Notes on an antibody against the bacterial protein ParM

The surface that this antibody covers on its target, the bacterial chromosome segregation protein ParM, is mostly helical. A greasy strip runs along it, edged by charged side chains and by short loops rich in polar groups. The sequence used may be only one domain of the protein. The binder is an antibody Fv, a heavy and a light variable domain, and each chain is numbered sequentially from its first residue. Every structure and every binding outcome described here was computed; none was measured.

Target sequence, ParM: MVRLSSTQNDVLFILYAIEAGGKAQPVPGVKILEMINSSRHSGIHGTNFRTSCHTLVENGLLSKYRNPSLKLAFKLTEDGRERAGEIYRKRLEEDQEK

Starting antibody, heavy chain then light chain: VH: DVQLQESGPSLVKPSQTLSLTCSVTGDLVFLNLWSWIRKFPGNRLEYMGYVDIFLDKLYNPSLKSRISITRDTSKNQYYLDLNSVTTEDTATYYCANKDLDYWGQGTLVTVSA VL: DIVLTQSPATLSVTPGNSVSLSCRASQSVSNNLHWYQQKSHESPRLLIKAASTRESGIPSRFSGSGSGTDFTLSINSVETEDFGMYFCQQSYTRLYTFGGGTKLEIK

A model of the two together, with the target as the first chain:
Amino acid sequence: MVRLSSTQNDVLFILYAIEAGGKAQPVPGVKILEMINSSRHSGIHGTNFRTSCHTLVENGLLSKYRNPSLKLAFKLTEDGRERAGEIYRKRLEEDQEK
Amino acid sequence: DVQLQESGPSLVKPSQTLSLTCSVTGDLVFLNLWSWIRKFPGNRLEYMGYVDIFLDKLYNPSLKSRISITRDTSKNQYYLDLNSVTTEDTATYYCANKDLDYWGQGTLVTVSA
Amino acid sequence: DIVLTQSPATLSVTPGNSVSLSCRASQSVSNNLHWYQQKSHESPRLLIKAASTRESGIPSRFSGSGSGTDFTLSINSVETEDFGMYFCQQSYTRLYTFGGGTKLEIK
Repeated sequence: MVRLSSTQNDVLFILYAIEAGGKAQPVPGVKILEMINSSRHSGIHGTNFRTSCHTLVENGLLSKYRNPSLKLAFKLTEDGRERAGEIYRKRLEEDQEK
Repeated sequence: DVQLQESGPSLVKPSQTLSLTCSVTGDLVFLNLWSWIRKFPGNRLEYMGYVDIFLDKLYNPSLKSRISITRDTSKNQYYLDLNSVTTEDTATYYCANKDLDYWGQGTLVTVSA
Repeated sequence: DIVLTQSPATLSVTPGNSVSLSCRASQSVSNNLHWYQQKSHESPRLLIKAASTRESGIPSRFSGSGSGTDFTLSINSVETEDFGMYFCQQSYTRLYTFGGGTKLEIK
């Protein structure tokens, strides 16, 4: 099982949450980064974010999409959804125990 | 294109728990932090706290032992629970987004025996 | 907490005249100061963000200025729809705070 960075965990969590909310289409990378940075006190740099997404694609956890404007979007693969679901469920369990 | 609607009881007895729901429509891609704010009689506004997409929370310290803010992302609903209310908790309660540029219509909650 | 003090508490004005509303912060908030309008039975409406940036759809007669601790909302040529409450809010800290408000009323 590949260990994930905190940024990679955040990306998987956000994509899983968006799918849980009823949206299954690919999400633009800039929107994912925006959501992370609006929620974290210290933002992350776009370069580190893009590297993290690339690694998730290489590991088979995300699919990468490019529209005619050459803007990148990402969607969970089936393996990615399974991994993201574990992360999401664990976070929900921690939240409910409070 | 984004709409927020508060719902819940308009009358709560002292010592009970005030429970409100915020329902959001029209913008699931922007699942950011969502806030609760209240306005007391006399027009004083108080920021109560938030929950973000990662389920992390911030609570106003004056409310910390009594307040719980939670979310159900699959329903696009956000919840406020305020325990052990007194008449001092009578206020209009609003939900809003992170930047406070989208607000619900507000719901008046009266705490009275 | 960062305390925001708004003055005056009430402004009476004849439509067509101009007014200025003051907000003073107990410590510097840089430009993280925002202005809201709230009319009776309505939710607050964001007018000015980041001290001086007018929100989309807000008439040009509204303007904001200031930084640090002293901020001003100006309304040139007040119109009848402008009467109501005005609040400042700081976002310098994660625990947002609001000013006590200024009531703008017809003279």

In the starting model, the heavy chain did nearly all the work. Heavy-chain I53, F54 and L55, in CDR-H2, covered target residues such as F13, I14, A17 and L92. Around them, heavy-chain D56 formed salt bridges with target R40 and R91, and heavy-chain K57 formed one with target D95. From CDR-H1, heavy-chain N32 hydrogen-bonded to target S38.

The first mutant carried one swap, heavy-chain L28N in CDR-H1. It ranked far lower than the starting antibody, which remained the current lead. L28 had rested against target K23. The mutant's placement was too uncertain to read contacts from, so the model does not show why the swap hurt. The loss of a greasy side chain is one possible reason.

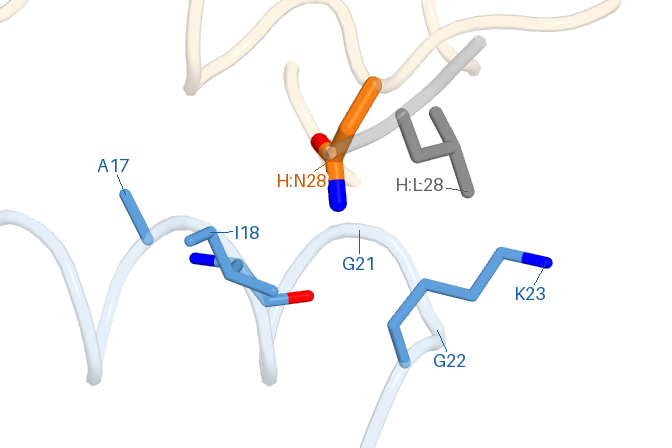
Heavy-chain L28N laid onto the earlier design's pose, near target A17, I18 and K23; the old side chain is gray, the new one orange and the target's residues blue. In every panel, a dashed line is a polar contact in that particular model; the text counts only contacts that most of the models share.

The next mutant paired two CDR-H1 swaps, heavy-chain V29L and N32H. It ranked higher, was predicted to be the stronger binder, and became the current lead. V29 had made no steady contact, whereas L29 lay against target K23, V27 and M35, and its backbone hydrogen-bonded to K31. H32 kept the hydrogen bond to S38 and added contact with M35. Heavy-chain L31 lost its touch on I18. Leucine's larger greasy side chain probably helped, but the two swaps were not separated.

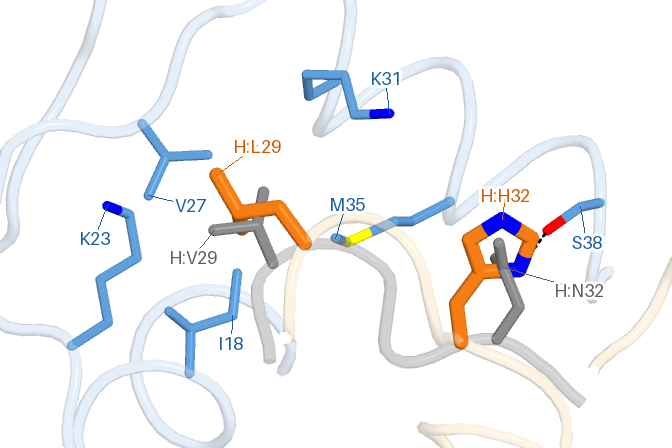
Heavy-chain V29L and N32H, with target K23, V27, M35 and S38.

Heavy-chain D56Y, in CDR-H2, was then tried with light-chain R94N, in CDR-L3. This mutant ranked far lower, and the current lead stood. D56 had formed salt bridges with target R40 and R91; Y56 lay against H41 instead. R94 had only brushed H41, and N94 made no steady contact. The whole pose shifted, and H32 lost its bond to S38. Losing a negative charge opposite two arginines is a likely cause, though the light-chain swap may have contributed.

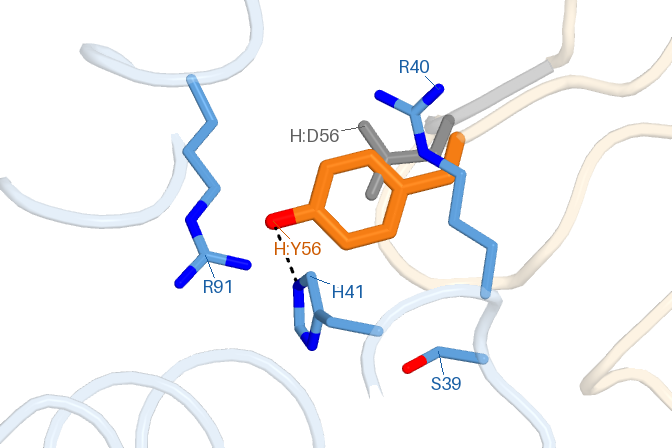
Heavy-chain D56Y, with target S39, R40, H41 and R91.

A single swap followed at the centre of CDR-H2, heavy-chain F54L. The mutant ranked higher and took over as the current lead. F54 had touched target D10, F13, I14, I36, S39 and R40, with a backbone hydrogen bond to R91. L54 kept only D10, F13 and I14. Its neighbours gained, however: Y50 reached S39, I53 reached M35 and L55 reached F13, while H32 lost its hydrogen bond and I53 its hold on A17. The smaller side chain may have let the rest of the loop settle better.

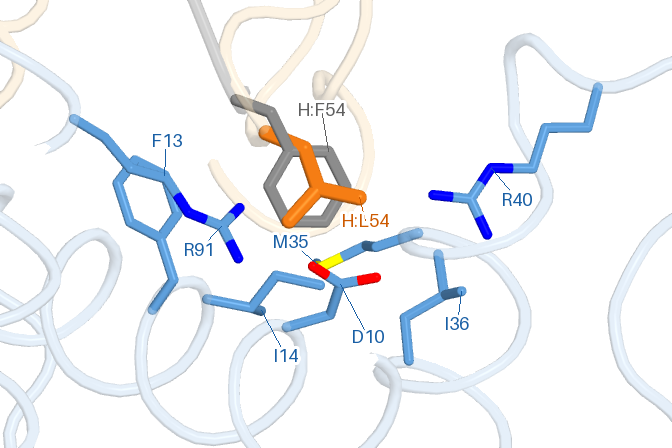
Heavy-chain F54L, with target D10, F13, I14, I36 and R91.

Heavy-chain L54F, which put the phenylalanine back, came together with heavy-chain L55A. The double mutant ranked far lower and was set aside. In the current lead, L54 sat on target D10, F13 and I14, and L55 on F13, R91, L92 and D95. The mutant's pose could not be trusted, so its contacts explain nothing directly. Alanine offers much less greasy surface than leucine, which may be part of the loss.

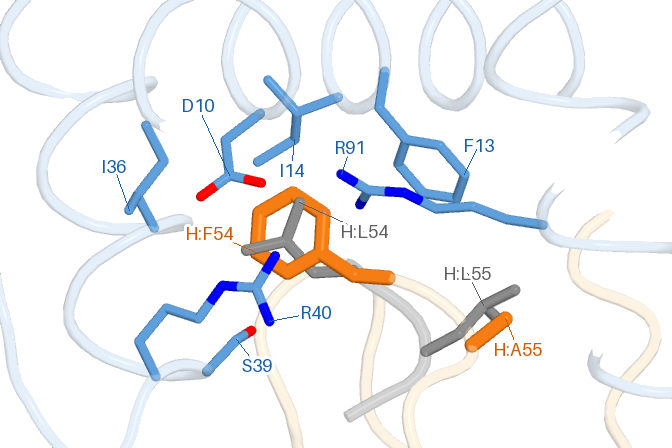
Heavy-chain L54F and L55A, with target F13, I14, R91 and D10.

Heavy-chain L28N returned, now alongside D52N in CDR-H2. This mutant ranked higher and became the current lead, expected to be a stronger binder than the one before. In the newer background, L28 had only grazed target G21, and N28 only grazed K23, so little was at stake there. D52 had hydrogen-bonded to S39; N52 bonded to both S38 and S39. Heavy-chain F30 also gained P28, I53 regained A17, and light-chain R94 reached S39, while L29 lost I18. A neutral amide probably suits this pair of serines, but the swaps were not tested apart.

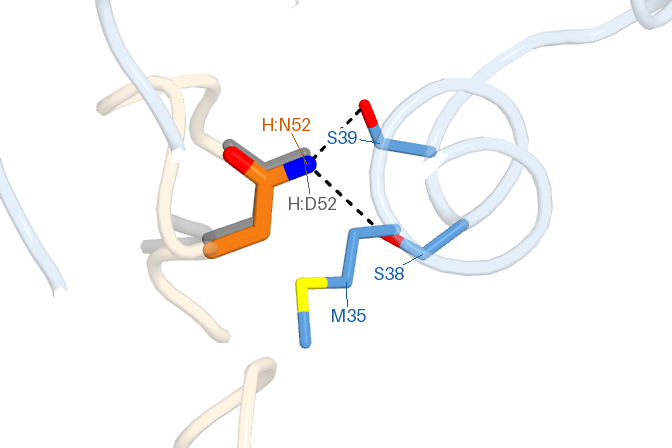
Heavy-chain D52N, with target M35, S38 and S39.

Two neighbours in CDR-H1 changed next, heavy-chain L29F and F30G. The mutant ranked lower, and the current lead was kept. L29 had touched target K23 and Q25; F29 covered K23, V27 and P28, so that position lost no contact overall. F30 had lain against P28, K31 and M35, and G30 could only graze M35. Glycine has no side chain to fill that space, the likelier source of the loss.

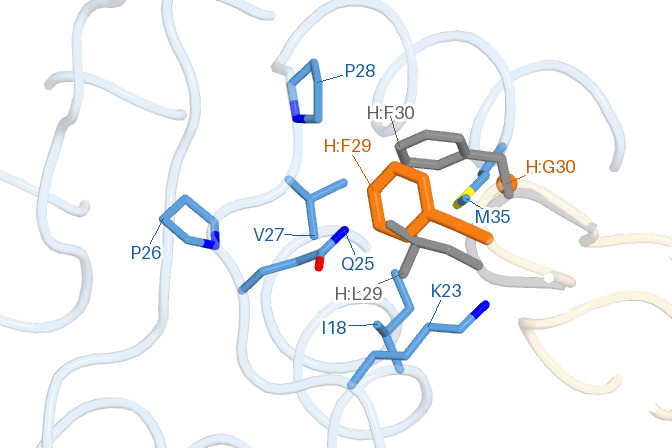
Heavy-chain L29F and F30G, with target K23, V27, P28 and M35.

In CDR-H2, heavy-chain Y50Q was joined to I53V. The pair ranked far lower and was dropped. Y50 had rested on target S39, while Q50 only skimmed S38. I53 had reached I14, A17, I18 and M35; V53 kept I14 and M35 alone. Valine is one carbon shorter than isoleucine, which fits the lost reach, although the share owed to each swap is unknown.

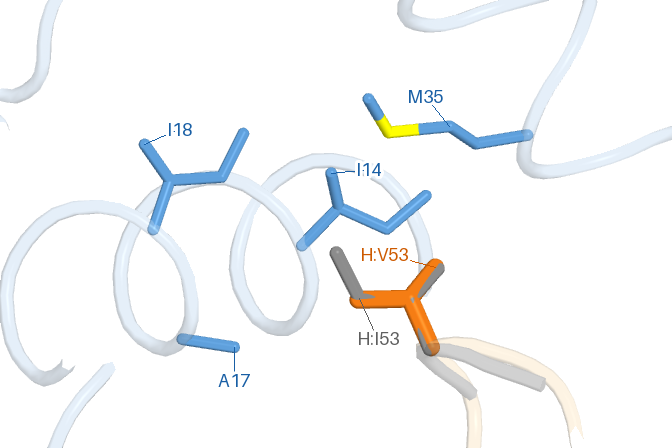
Heavy-chain I53V, with target I14, A17, I18 and M35.

Heavy-chain F30R, in CDR-H1, and L54G, in CDR-H2, were modelled together. The mutant ranked far lower, leaving the current lead in place. F30 had covered target P28, K31 and M35, and L54 had covered D10, F13 and I14. No reliable pose came back, so the contacts cannot say what failed. Both swaps removed greasy surface, a reasonable suspect.

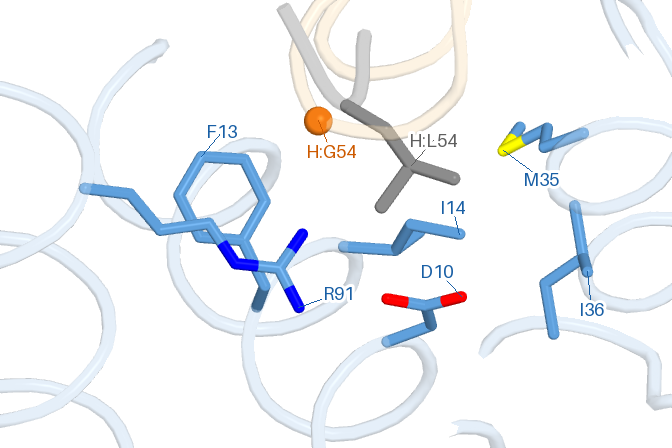
Heavy-chain L54G laid onto the earlier design's pose, with target D10, F13, I14 and M35.

Heavy-chain L29A was combined with L55F, a trim in CDR-H1 and an enlargement in CDR-H2. The result ranked far lower and was not carried forward. A29 kept target K23 but lost Q25, and F30 lost K31. F55 touched more than L55 had, adding Y88 and R91 to F13, L92 and D95. More contacts at position 55 therefore did not rescue the mutant, and the contacts alone do not account for so large a drop.

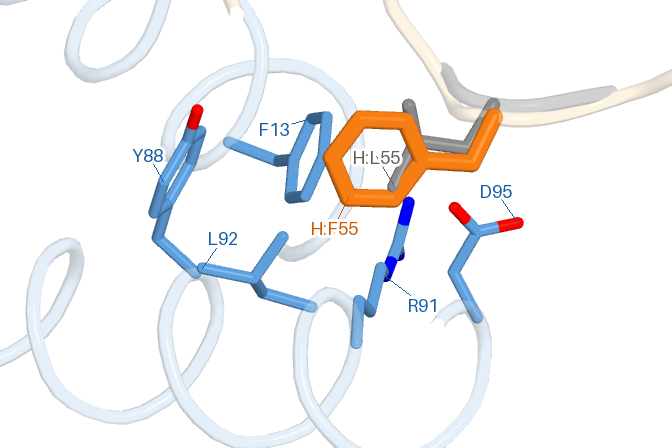
Heavy-chain L55F, with target F13, Y88, L92 and D95.

Heavy-chain L55A was then tested by itself. It ranked far lower, and the current lead held. L55 had lain against target F13, L92 and D95, whereas A55 made no steady contact. Light-chain R94 also lost its packing on S39. With only one swap made, the drop belongs to this position, most likely because alanine is too small to cover the greasy F13 and L92.

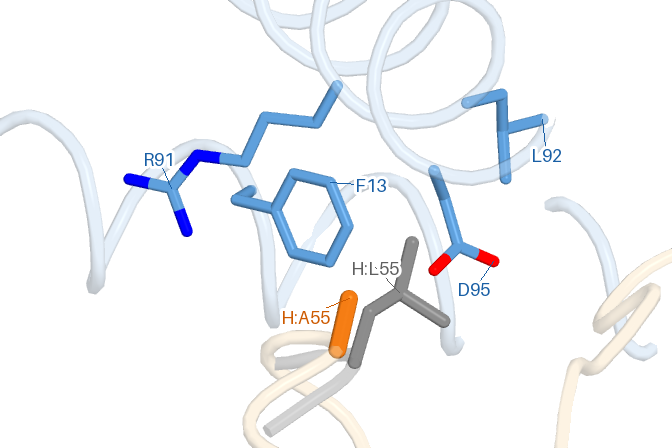
Heavy-chain L55A, with target F13, R91, L92 and D95.

Heavy-chain L33I, in CDR-H1, was paired with light-chain R94I, in CDR-L3. The mutant ranked far lower and was discarded. I33 still touched target S38, as L33 had. R94 had hydrogen-bonded to the backbone of S39, and I94 made no steady contact. Nearby, L29 lost K23, and F30 exchanged P28 and K31 for I18. Isoleucine cannot replace arginine's hydrogen bond, a plausible part of the loss.

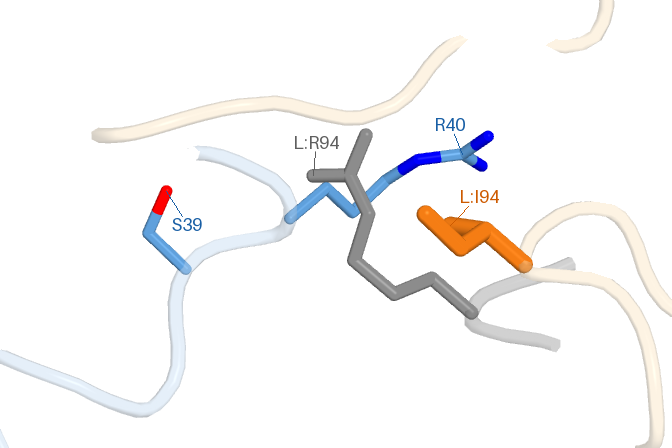
Light-chain R94I, with target S39 and R40.

Heavy-chain L33H was tried alone. It ranked lower, so L33 stayed. L33 had rested on target S38, and H33 only grazed it. Heavy-chain D27 gained a salt bridge with K23, evidently not enough to compensate. The more polar histidine seems a poorer fit here than leucine.

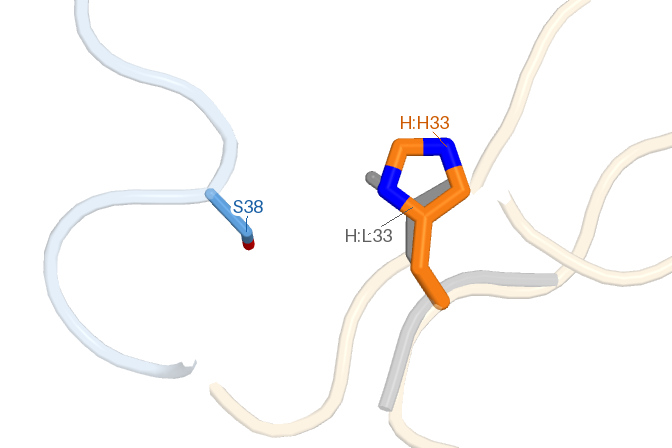
Heavy-chain L33H, with target S38.

Heavy-chain L29Q and I53M came next, one in each of the two main loops. The mutant ranked lower, and neither swap was kept. Q29 held target K23 but lost Q25. M53 held I14 and M35 but lost A17 and I18, the same two contacts that valine had given up. Part of the greasy strip was probably left less well covered, with the cost of each swap unresolved.

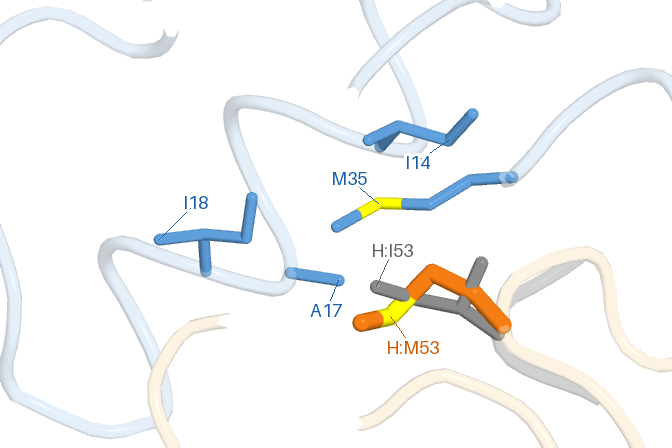
Heavy-chain I53M, with target I14, A17, I18 and M35.

Heavy-chain N52F was modelled with L54I, both in CDR-H2. This mutant ranked far lower, and the current lead survived. N52 had hydrogen-bonded to target S38 and S39, and L54 had covered D10, F13 and I14. The new pose was not dependable enough to compare. Phenylalanine's side chain cannot form asparagine's hydrogen bonds, which may explain some of the fall.

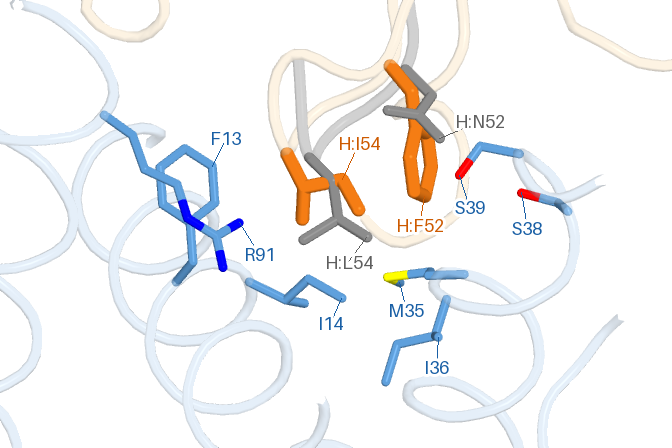
Heavy-chain N52F and L54I, with target F13, I14, S38 and S39.

Heavy-chain L55P, in CDR-H2, was joined to K98S, in CDR-H3. The pair ranked far lower and was rejected. P55 kept target F13 and D95 but lost L92. K98 had merely grazed S38, and S98 merely grazed R40. L54 lost F13, while F30 lost P28 and L33 lost S38, despite new contacts from L29 to I18 and H32 to S38. Proline's smaller, rigid side chain is a likely contributor.

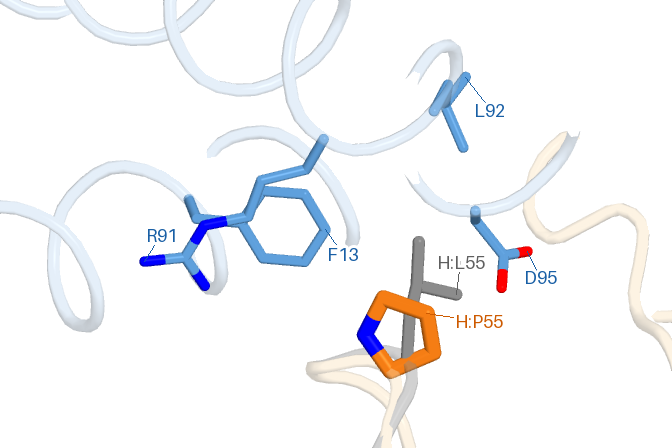
Heavy-chain L55P, with target F13, R91, L92 and D95.

The best design was therefore the mutant that brought in L28N and D52N, on top of V29L, N32H and F54L, all in the heavy chain. It ranked far higher than the starting antibody, with a confidently predicted interface.

Best design, heavy chain then light chain: VH: DVQLQESGPSLVKPSQTLSLTCSVTGDNLFLHLWSWIRKFPGNRLEYMGYVNILLDKLYNPSLKSRISITRDTSKNQYYLDLNSVTTEDTATYYCANKDLDYWGQGTLVTVSA VL: DIVLTQSPATLSVTPGNSVSLSCRASQSVSNNLHWYQQKSHESPRLLIKAASTRESGIPSRFSGSGSGTDFTLSINSVETEDFGMYFCQQSYTRLYTFGGGTKLEIK

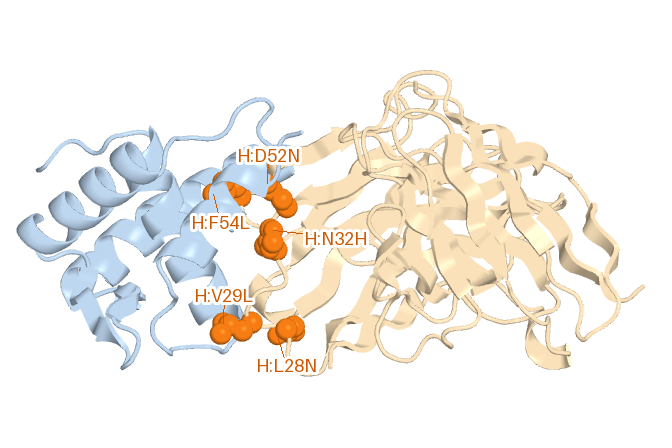
The whole complex, target pale blue and binder pale orange, with the side chains that differ from the start shown as orange spheres.

The predictions favor a binder that lays a greasy CDR-H2 along ParM's helices. Heavy-chain L55, over F13, L92 and D95, has the clearest support: alanine alone was costly, and phenylalanine and proline also failed, though in company. At position 54, leucine beat phenylalanine in a clean comparison; glycine and isoleucine appeared only in failed pairs. Isoleucine at 53 reached A17 and I18, which valine and methionine did not.

Beside that strip, serines S38 and S39 seem to want hydrogen-bonding partners, such as heavy-chain N52 and light-chain R94. D56 is best left acidic near R40 and R91, since its one replacement failed, albeit with a second swap. K57, never changed, pairs with D95.

In CDR-H1, the models favor leucine at 29 and 33 and an aromatic at 30, against K23, S38 and the P28 to M35 stretch. Only L33H was tested alone there. L28N fared badly by itself early on, yet was carried in a later, better pair, so its value appears to depend on its surroundings. The things to avoid are shrinking the greasy side chains of CDR-H2, and assuming that a larger one, or a longer list of contacts, means stronger predicted binding.